# Nanobody substitutions against a DUF2835 protein

The target is a DUF2835 domain-containing protein from Wenzhouxiangella sp. AB-CW3.

Target sequence: MPRYILDLDISAETYLSYYQGRAATVFAVDRQGRRLRFPAMALRNHITHTGIHGTFCLETDDNHRLVGFRRLKSSW

Starting nanobody, numbered sequentially along the chain: QVQLVESGGGVVQTGDSLMLSCTVSGHTSSILFIGWFRQTPRKQREFVAAIEWSTGSPIYGNSVKGRFTVSRDNAKNMVYLRMNSLKPEDTAVYFCAVLPRRGTVVWEPNNYAYWGQGTQVTVSS

Folding the sequences together gives this model.
Amino acid sequence: MPRYILDLDISAETYLSYYQGRAATVFAVDRQGRRLRFPAMALRNHITHTGIHGTFCLETDDNHRLVGFRRLKSSW
Amino acid sequence: QVQLVESGGGVVQTGDSLMLSCTVSGHTSSILFIGWFRQTPRKQREFVAAIEWSTGSPIYGNSVKGRFTVSRDNAKNMVYLRMNSLKPEDTAVYFCAVLPRRGTVVWEPNNYAYWGQGTQVTVSS
Repeated sequence: MPRYILDLDISAETYLSYYQGRAATVFAVDRQGRRLRFPAMALRNHITHTGIHGTFCLETDDNHRLVGFRRLKSSW
Repeated sequence: QVQLVESGGGVVQTGDSLMLSCTVSGHTSSILFIGWFRQTPRKQREFVAAIEWSTGSPIYGNSVKGRFTVSRDNAKNMVYLRMNSLKPEDTAVYFCAVLPRRGTVVWEPNNYAYWGQGTQVTVSS
């Protein structure tokens, strides 16, 4: 399965402006420069009072559907 | 450093078309995307569209998909936002900016740099 690494630094203010009350698609570029898109719903379980911060691994199936979205333990 | 200047704003009627330009100068090697954002006085900057600098490949925000087209002039270091079927809710100051880093989301304005000064678009009923 393809894996994509994202270093997210999204303010709570921006997340609420984009996500609130609509089905939104997040467009990203991973550490390798690969373009990807995923549903904004995937971010909701990682939101804090300061927003969404940290390094995440996104996994997709062969049809580019999200099958995993998890925070990586920072060892860097 | 990169400098961006927007132009082409103005006052138009509902249903009209308008084309904005973003003139790009300076050290373009750091550009991953050029993004278009818009802002009204009481709201946050909203992602409109972006174009990948190296490929010309576009990304659109949901509110403008099917109505707006972003493109790049390969010869002139210019990016265009063609806005069709304009509505009063498209009224805003439009900005272009550079996304210089990988590993992030395209719609997050805090990841963008070298913001232009903005150009006003006003759509009358």

All structures and binding effects described here come from computation rather than measurement.

Step 1. In our computational screen, W107Y is predicted to weaken binding. The binder's Trp107, in CDR3, rests against the target's Ile10, Thr14 and Val26. With tyrosine there, the complex cannot be modelled reliably. A smaller ring bearing a hydroxyl may fit this largely nonpolar patch less well, and the starting design remains the incumbent.

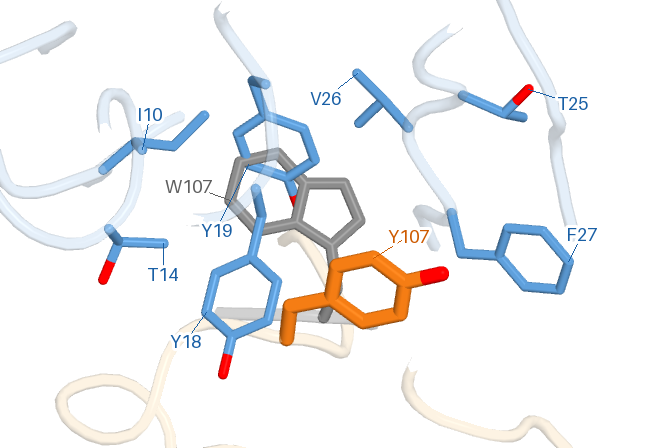
W107Y near the target's Ile10, Thr14 and Val26, with the old side chain in gray, the new one in orange and target residues in blue. In every panel, a dashed line is a polar contact in that particular model; the text counts only contacts that most of the models share.

Step 2. Introduced into this binder, L99V is a predicted setback for binding. Leu99, in CDR3, has no consistent contact with the target, yet the valine variant finds no dependable binding position. The contacts offer no explanation, though leucine might help support the loop. Leu99 stays.

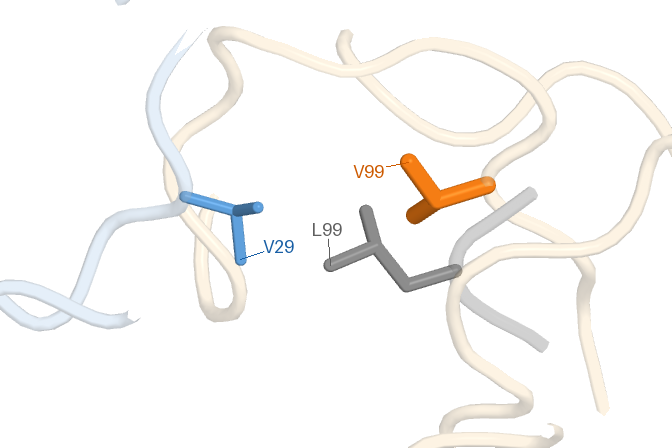
L99V beside the target's Val29.

Step 3. Benchmarked against the incumbent, the V105K variant ranks far lower for predicted binding. CDR3's Val105 sits against the target's Ile10 and Val26, and the lysine variant's placement is uncertain. Putting a charge among these hydrocarbon side chains probably costs it water with nothing offered in return. Valine is kept.

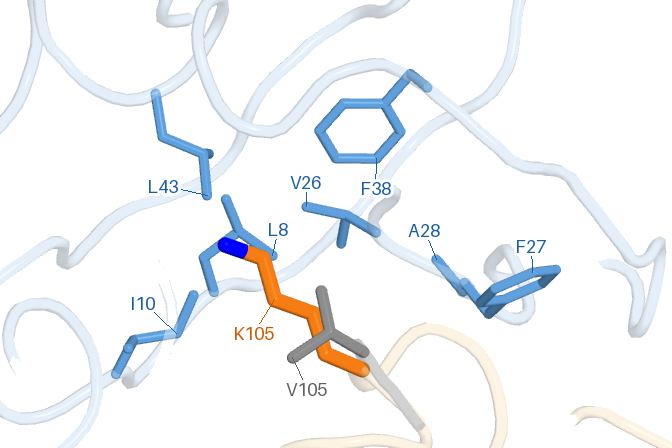
V105K, laid onto the earlier design's pose, among the target's Leu8, Ile10 and Val26.

Step 4. Once F33N is introduced, the modelled interaction persists at about the same strength. Phe33, in CDR1, lies against the target's Val29 and Arg35. Asparagine instead hydrogen-bonds to Arg35, as does the backbone of the binder's Leu32. Meanwhile the binder's Ser57 loses its bond to Arg35, and its Val106 and Trp107 give up some packing. The gains and losses appear to cancel, and the incumbent stands.

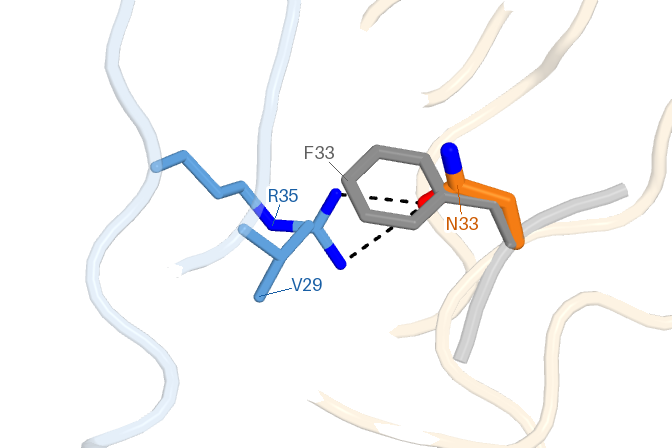
F33N with the target's Val29 and Arg35.

Step 5. Predicted binding by the G103R/T104K/W107Y variant trails far behind the incumbent's. In CDR3, Gly103 forms backbone-to-backbone hydrogen bonds with the target's Asp7, Val29 and Asp30, and Thr104 does so with Val29. The variant yields no trustworthy complex. Long, charged side chains could obstruct this close approach, but W107Y is already unfavorable alone, so the blame cannot be divided. None is retained.

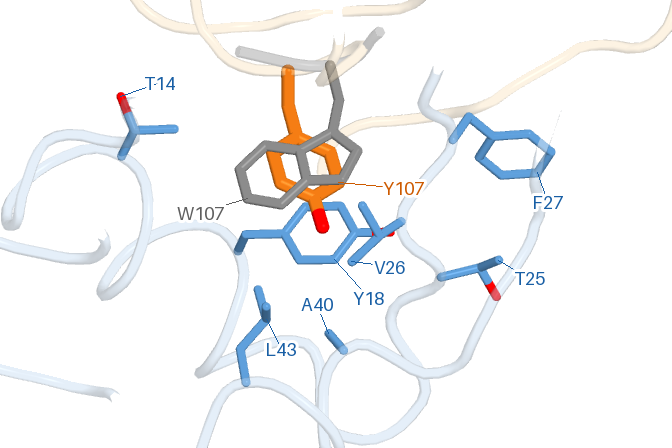
The W107Y substitution of this variant, near the target's Thr14, Tyr18 and Val26.

Step 6. The T104N variant's predicted grip on the target is looser than before. Asparagine could in principle make the same backbone bond to the target's Val29 as Thr104, but the model no longer settles on a binding position. Perhaps its longer amide side chain suits this closely paired stretch poorly. Threonine remains.

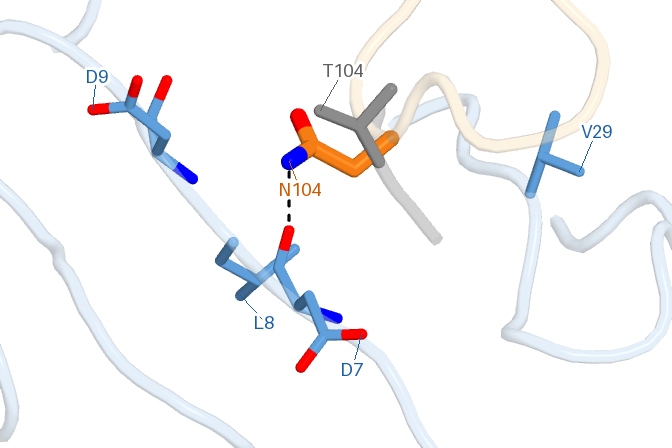
T104N near the target's Asp7, Leu8, Asp9 and Val29.

Step 7. In our screen, E108Q is predicted to leave binding roughly unchanged. Glu108, in CDR3, leans on the target's Thr14. The uncharged glutamine instead hydrogen-bonds to the backbone of the target's Asp9 and touches Ile10, while the framework's Phe47 loses its backbone bond to the target's Tyr18. The exchange brings no clear advantage and is not adopted.

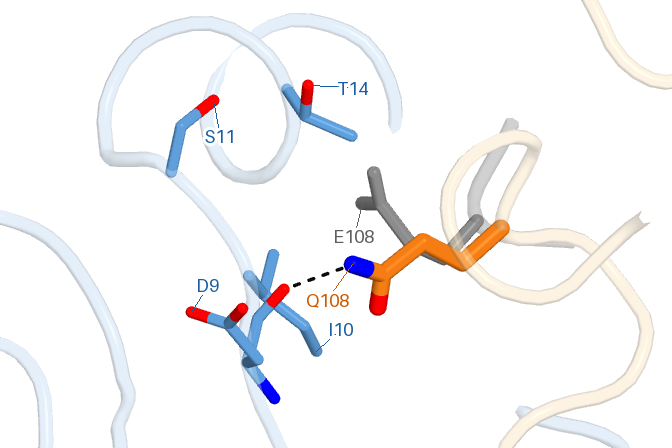
E108Q with the target's Asp9, Ile10 and Thr14.

Step 8. V105I is a roughly neutral change for predicted binding. Isoleucine keeps valine's contact with the target's Val26 and trades Ile10 for Leu8. The binder's Trp107 leaves the target's Ile10 and Thr14 for Phe27, and its Phe47 loses the bond to Tyr18. The patch seems to accept a slightly larger hydrocarbon without rewarding it, so Val105 stays.

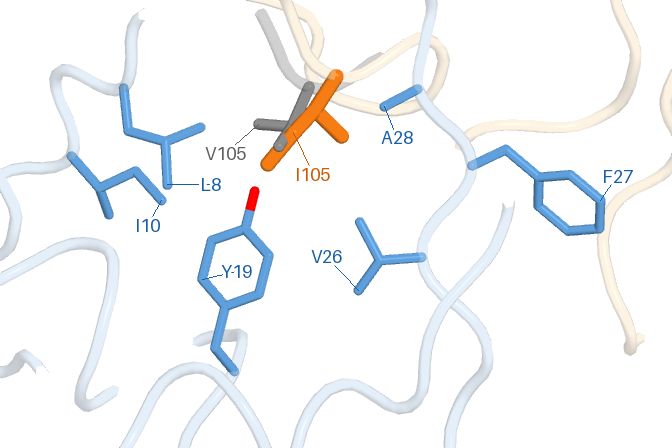
V105I among the target's Leu8, Ile10 and Val26.

Step 9. Against the incumbent, F33R/G103H/T104S ranks lower for predicted binding, and the model cannot place it with confidence. Arginine replaces the binder's Phe33 beside the target's positively charged Arg35, while histidine adds a ring where Gly103 meets the target's backbone. Either could be costly, but their effects cannot be separated from each other or from the serine's. All are dropped.

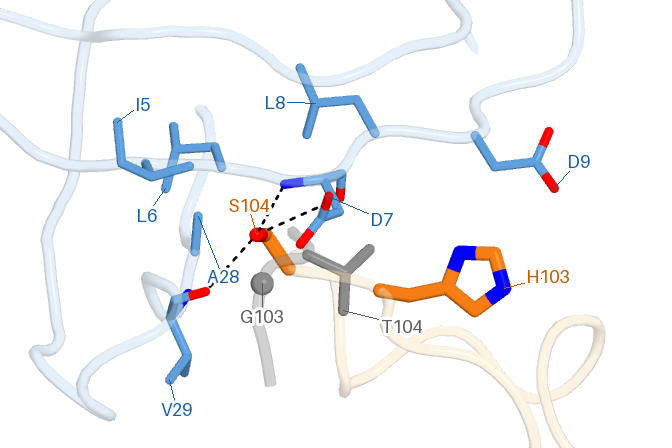
T104S and G103H near the target's Asp7, Leu8 and Val29.

Step 10. Once F33L/P58Y/N110R is introduced, the predicted interaction weakens. The binder's Leu33 only grazes the target's Val29, where phenylalanine lay against both Val29 and Arg35. Positions 58 (CDR2) and 110 (CDR3) previously made only glancing contact. Now Tyr58 bonds through its backbone to the target's Arg35, and Arg110 rests on Ser11. The binder's Glu108 also bonds to Ser11's backbone, while its Phe47 loses the bond to Tyr18. The lost packing may outweigh the gains, but no substitution is isolated, and the incumbent holds.

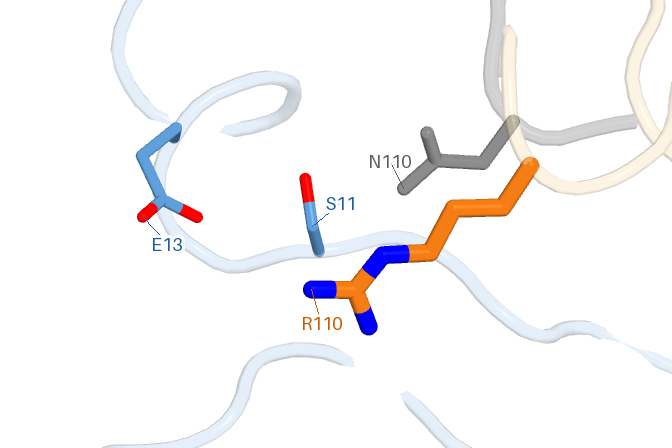
The N110R substitution of this variant, beside the target's Ser11 and Glu13.

Step 11. Computed binding by the I59W/R101N/V105W variant falls far short of the incumbent's. Ile59, in CDR2, contacts the target's Phe27 and Arg35, Val105 contacts its Ile10 and Val26, and Arg101, in CDR3, has no regular partner. No reliable complex emerges. Crowding by either tryptophan is plausible but unproven, and the set is discarded.

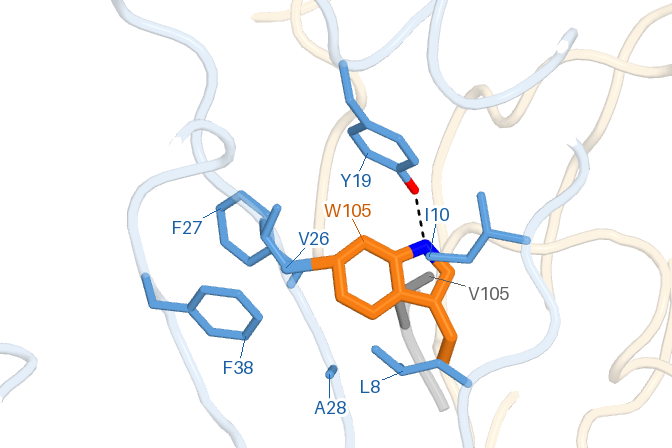
The V105W substitution of this variant, among the target's Leu8, Ile10, Val26 and Phe38.

Step 12. The E108N variant's predicted grip is tighter than before. Asparagine swaps glutamate's contact with the target's Thr14 for a hydrogen bond to the backbone of Asp9, and the binder's Phe47 loses its bond to Tyr18. Glutamine also removed the charge and made this bond without a clear gain, so the shorter side chain may be what matters, perhaps because it has less flexibility to give up. E108N becomes the incumbent.

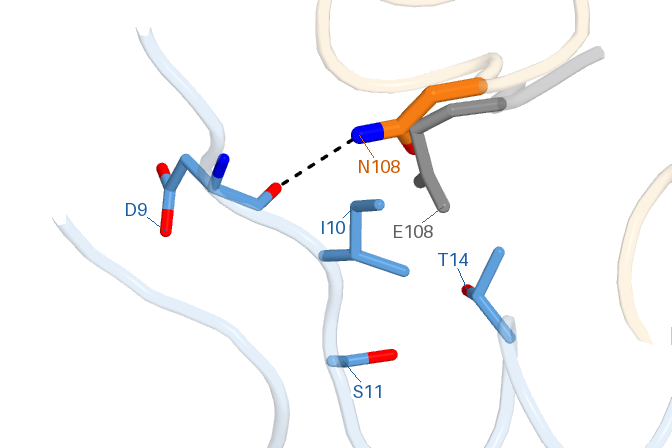
E108N with the target's Asp9, Ile10 and Thr14.

Step 13. Our screen predicts that S57G leaves binding about where it was. In the incumbent, CDR2's Ser57 only brushes the target's Arg35, and glycine does the same. The hydroxyl seems to contribute little here, and the substitution is not carried forward.

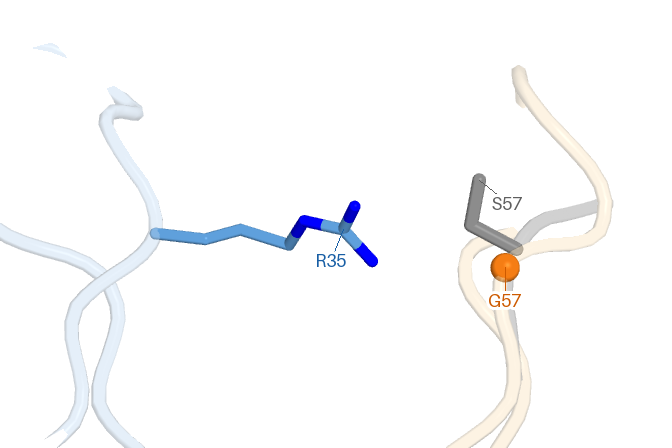
S57G beside the target's Arg35.

Step 14. Introduced into the incumbent, V106A is a setback for predicted binding. CDR3's Val106 pairs its backbone with the target's Phe27 and lies against Phe27 and Ala28. Alanine keeps the Phe27 contacts but no longer reaches Ala28. The lost packing is a likely cause, and valine's preference for an extended backbone may also help it pair with this target strand. Val106 stays.

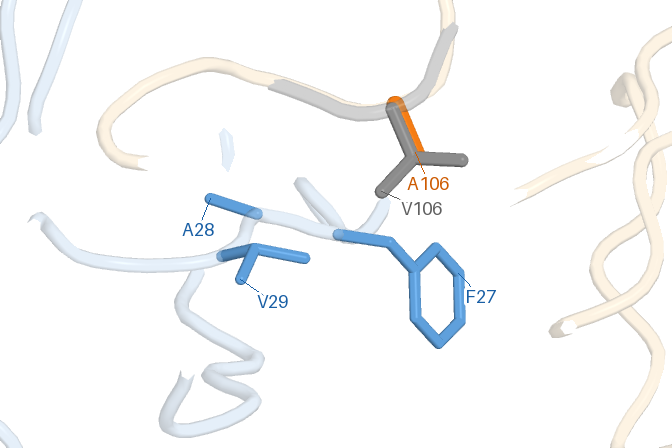
V106A with the target's Phe27, Ala28 and Val29.

Step 15. Benchmarked against the incumbent, P100R ranks higher for predicted binding. Neither proline nor arginine at this CDR3 position keeps contact with the target, although the binder's Trp107 gains a contact with the target's Leu43. The benefit looks indirect, possibly because removing proline's rigid ring lets the loop settle differently. P100R joins E108N in the incumbent.

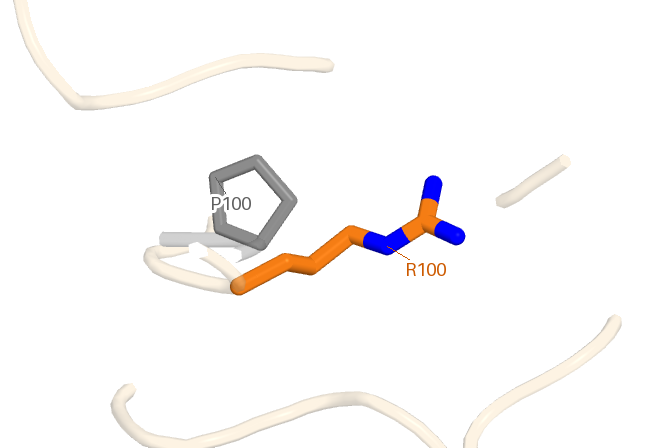
P100R, with no target residue close enough to be drawn.

Step 16. Once G103L is introduced, the predicted interaction weakens sharply. Gly103 holds the binder's backbone against that of the target's Asp7, Val29 and Asp30, and with leucine the model finds no convincing arrangement. A bulky, branched side chain probably prevents the chains from coming close enough to bond. Glycine is kept.

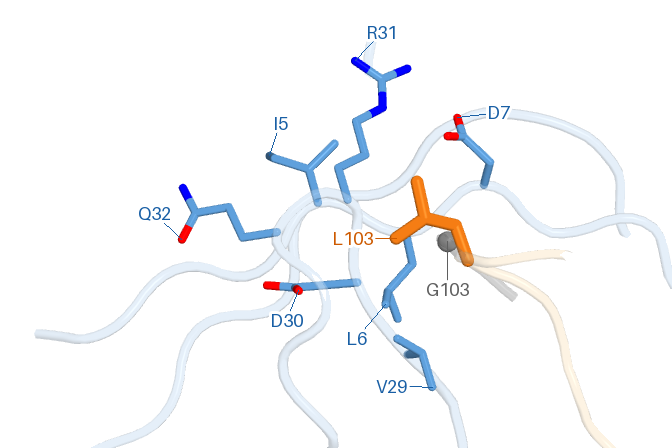
G103L near the target's Asp7, Val29, Asp30 and Arg31.

Step 17. Predicted binding by the R101Q/T104S/W107G variant surpasses the incumbent's. The binder's position 101 still has no lasting partner, and Ser104 preserves the backbone bond to the target's Val29. Trp107 had spread across the target's Ile10, Thr14, Tyr15, Tyr18, Val26 and Leu43, whereas glycine only skims Tyr19 and Phe27. Elsewhere in the binder, Glu46 now meets the target's Tyr18, Asn108 rests on Ile10, and Asn110 bonds to Asp9's backbone, though Val105 loses Ile10. The loop may be reseating in the space that tryptophan vacates. No substitution can take sole credit, and all three enter the incumbent.

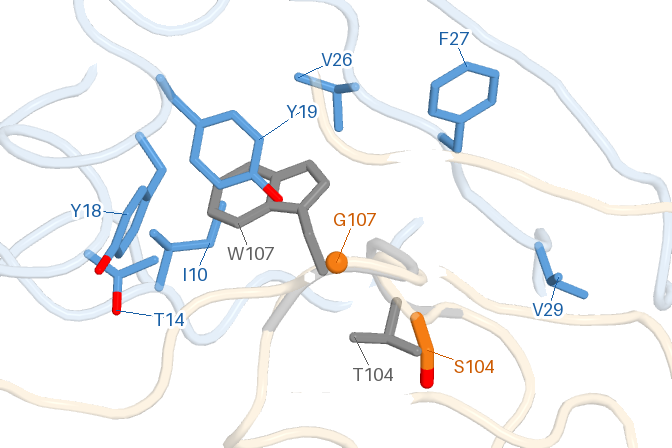
W107G and T104S with the target's Ile10, Tyr19, Phe27 and Val29.

Step 18. The G103S variant's modelled grip is about as tight as before. Serine keeps glycine's backbone bonds to the target's Val29 and Asp30, bonds to both the backbone and side chain of Asp7, and touches Arg31. The binder's Phe47 gains contact with the target's Tyr18, but its Gln44 loses a bond to Thr14 and its Val106 loses Ala28. A small polar side chain appears to fit without a net benefit, so Gly103 remains.

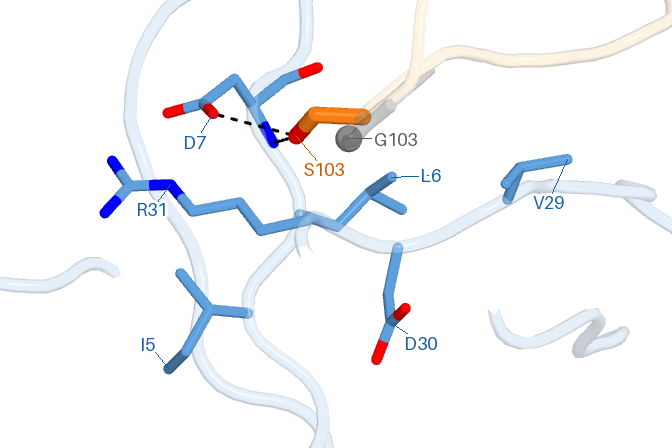
G103S among the target's Asp7, Val29, Asp30 and Arg31.

Step 19. In our screen, G107R is predicted to weaken binding greatly. Arginine lies against the target's Phe27, which glycine merely brushed along with Tyr19. That contact does not explain the drop, although a long, charged side chain may be hard to accommodate beside this aromatic surface. Gly107 stays.

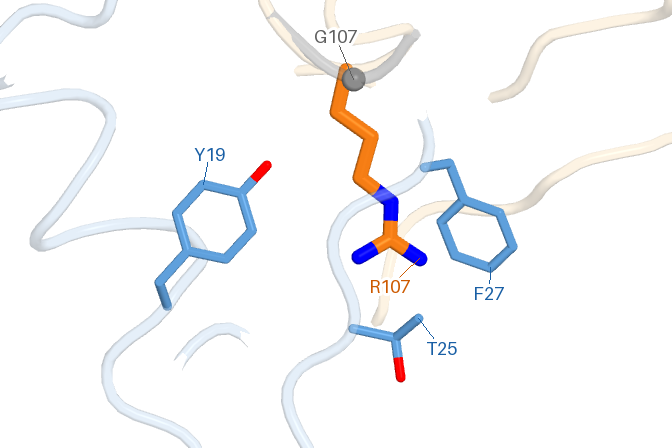
G107R near the target's Tyr19, Thr25 and Phe27.

The best design overall is the incumbent from step 17, carrying P100R/R101Q/T104S/W107G/E108N. It ranks far above the starting nanobody for predicted binding, and its interface is modelled with confidence.

Final sequence: QVQLVESGGGVVQTGDSLMLSCTVSGHTSSILFIGWFRQTPRKQREFVAAIEWSTGSPIYGNSVKGRFTVSRDNAKNMVYLRMNSLKPEDTAVYFCAVLRQRGSVVGNPNNYAYWGQGTQVTVSS

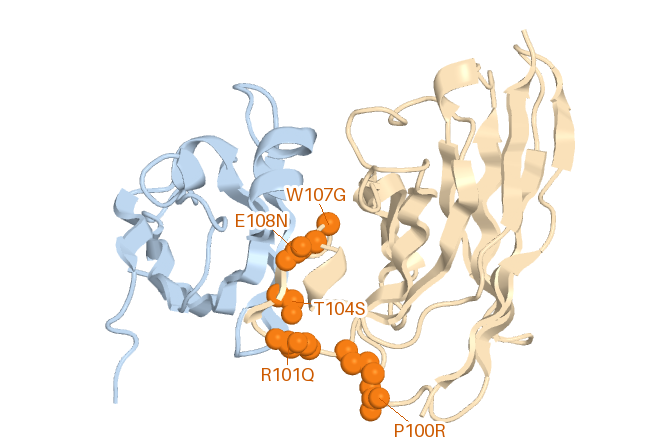
The whole final complex, with the target in pale blue, the binder in pale orange and side chains that differ from the start as orange spheres.

Against this target, the predictions favor a CDR3 that pairs backbone to backbone with the target's strands, using binder positions 103, 104 and 106 to reach Asp7, Phe27, Val29 and Asp30. Position 103 should be small, either glycine or serine. Position 104 accommodates threonine or, in the final combination, serine. Position 105 suits a modest hydrocarbon, valine or isoleucine, against the target's Val26, and position 106 does better with valine than alanine. At 108, a short, neutral asparagine bonding to the target's Asp9 backbone is preferred. Away from direct contact, the models favor leucine over valine at 99 and arginine over proline at 100. Position 107 needs no large ring, since glycine serves there alongside R101Q/T104S.

Around this core, the binder's Phe33 and Glu52 meet the target's Arg35, the latter through a salt bridge, and asparagine is tolerated at 33. The binder's Ile59 covers the target's Phe27, its Arg102 lies along Arg31 to Gly33, and its Asn110 bonds to Asp9. The framework's Gln44 and Glu46 reach the target's Ser11, Glu13, Thr14 and Tyr18. These supporting contacts are mostly untested individually.

The predictions argue against bulk at binder position 103, asparagine at 104, lysine at 105, and tyrosine or arginine at 107. They also give little reason to add contacts for their own sake, since new bonds often come with losses elsewhere in the interface.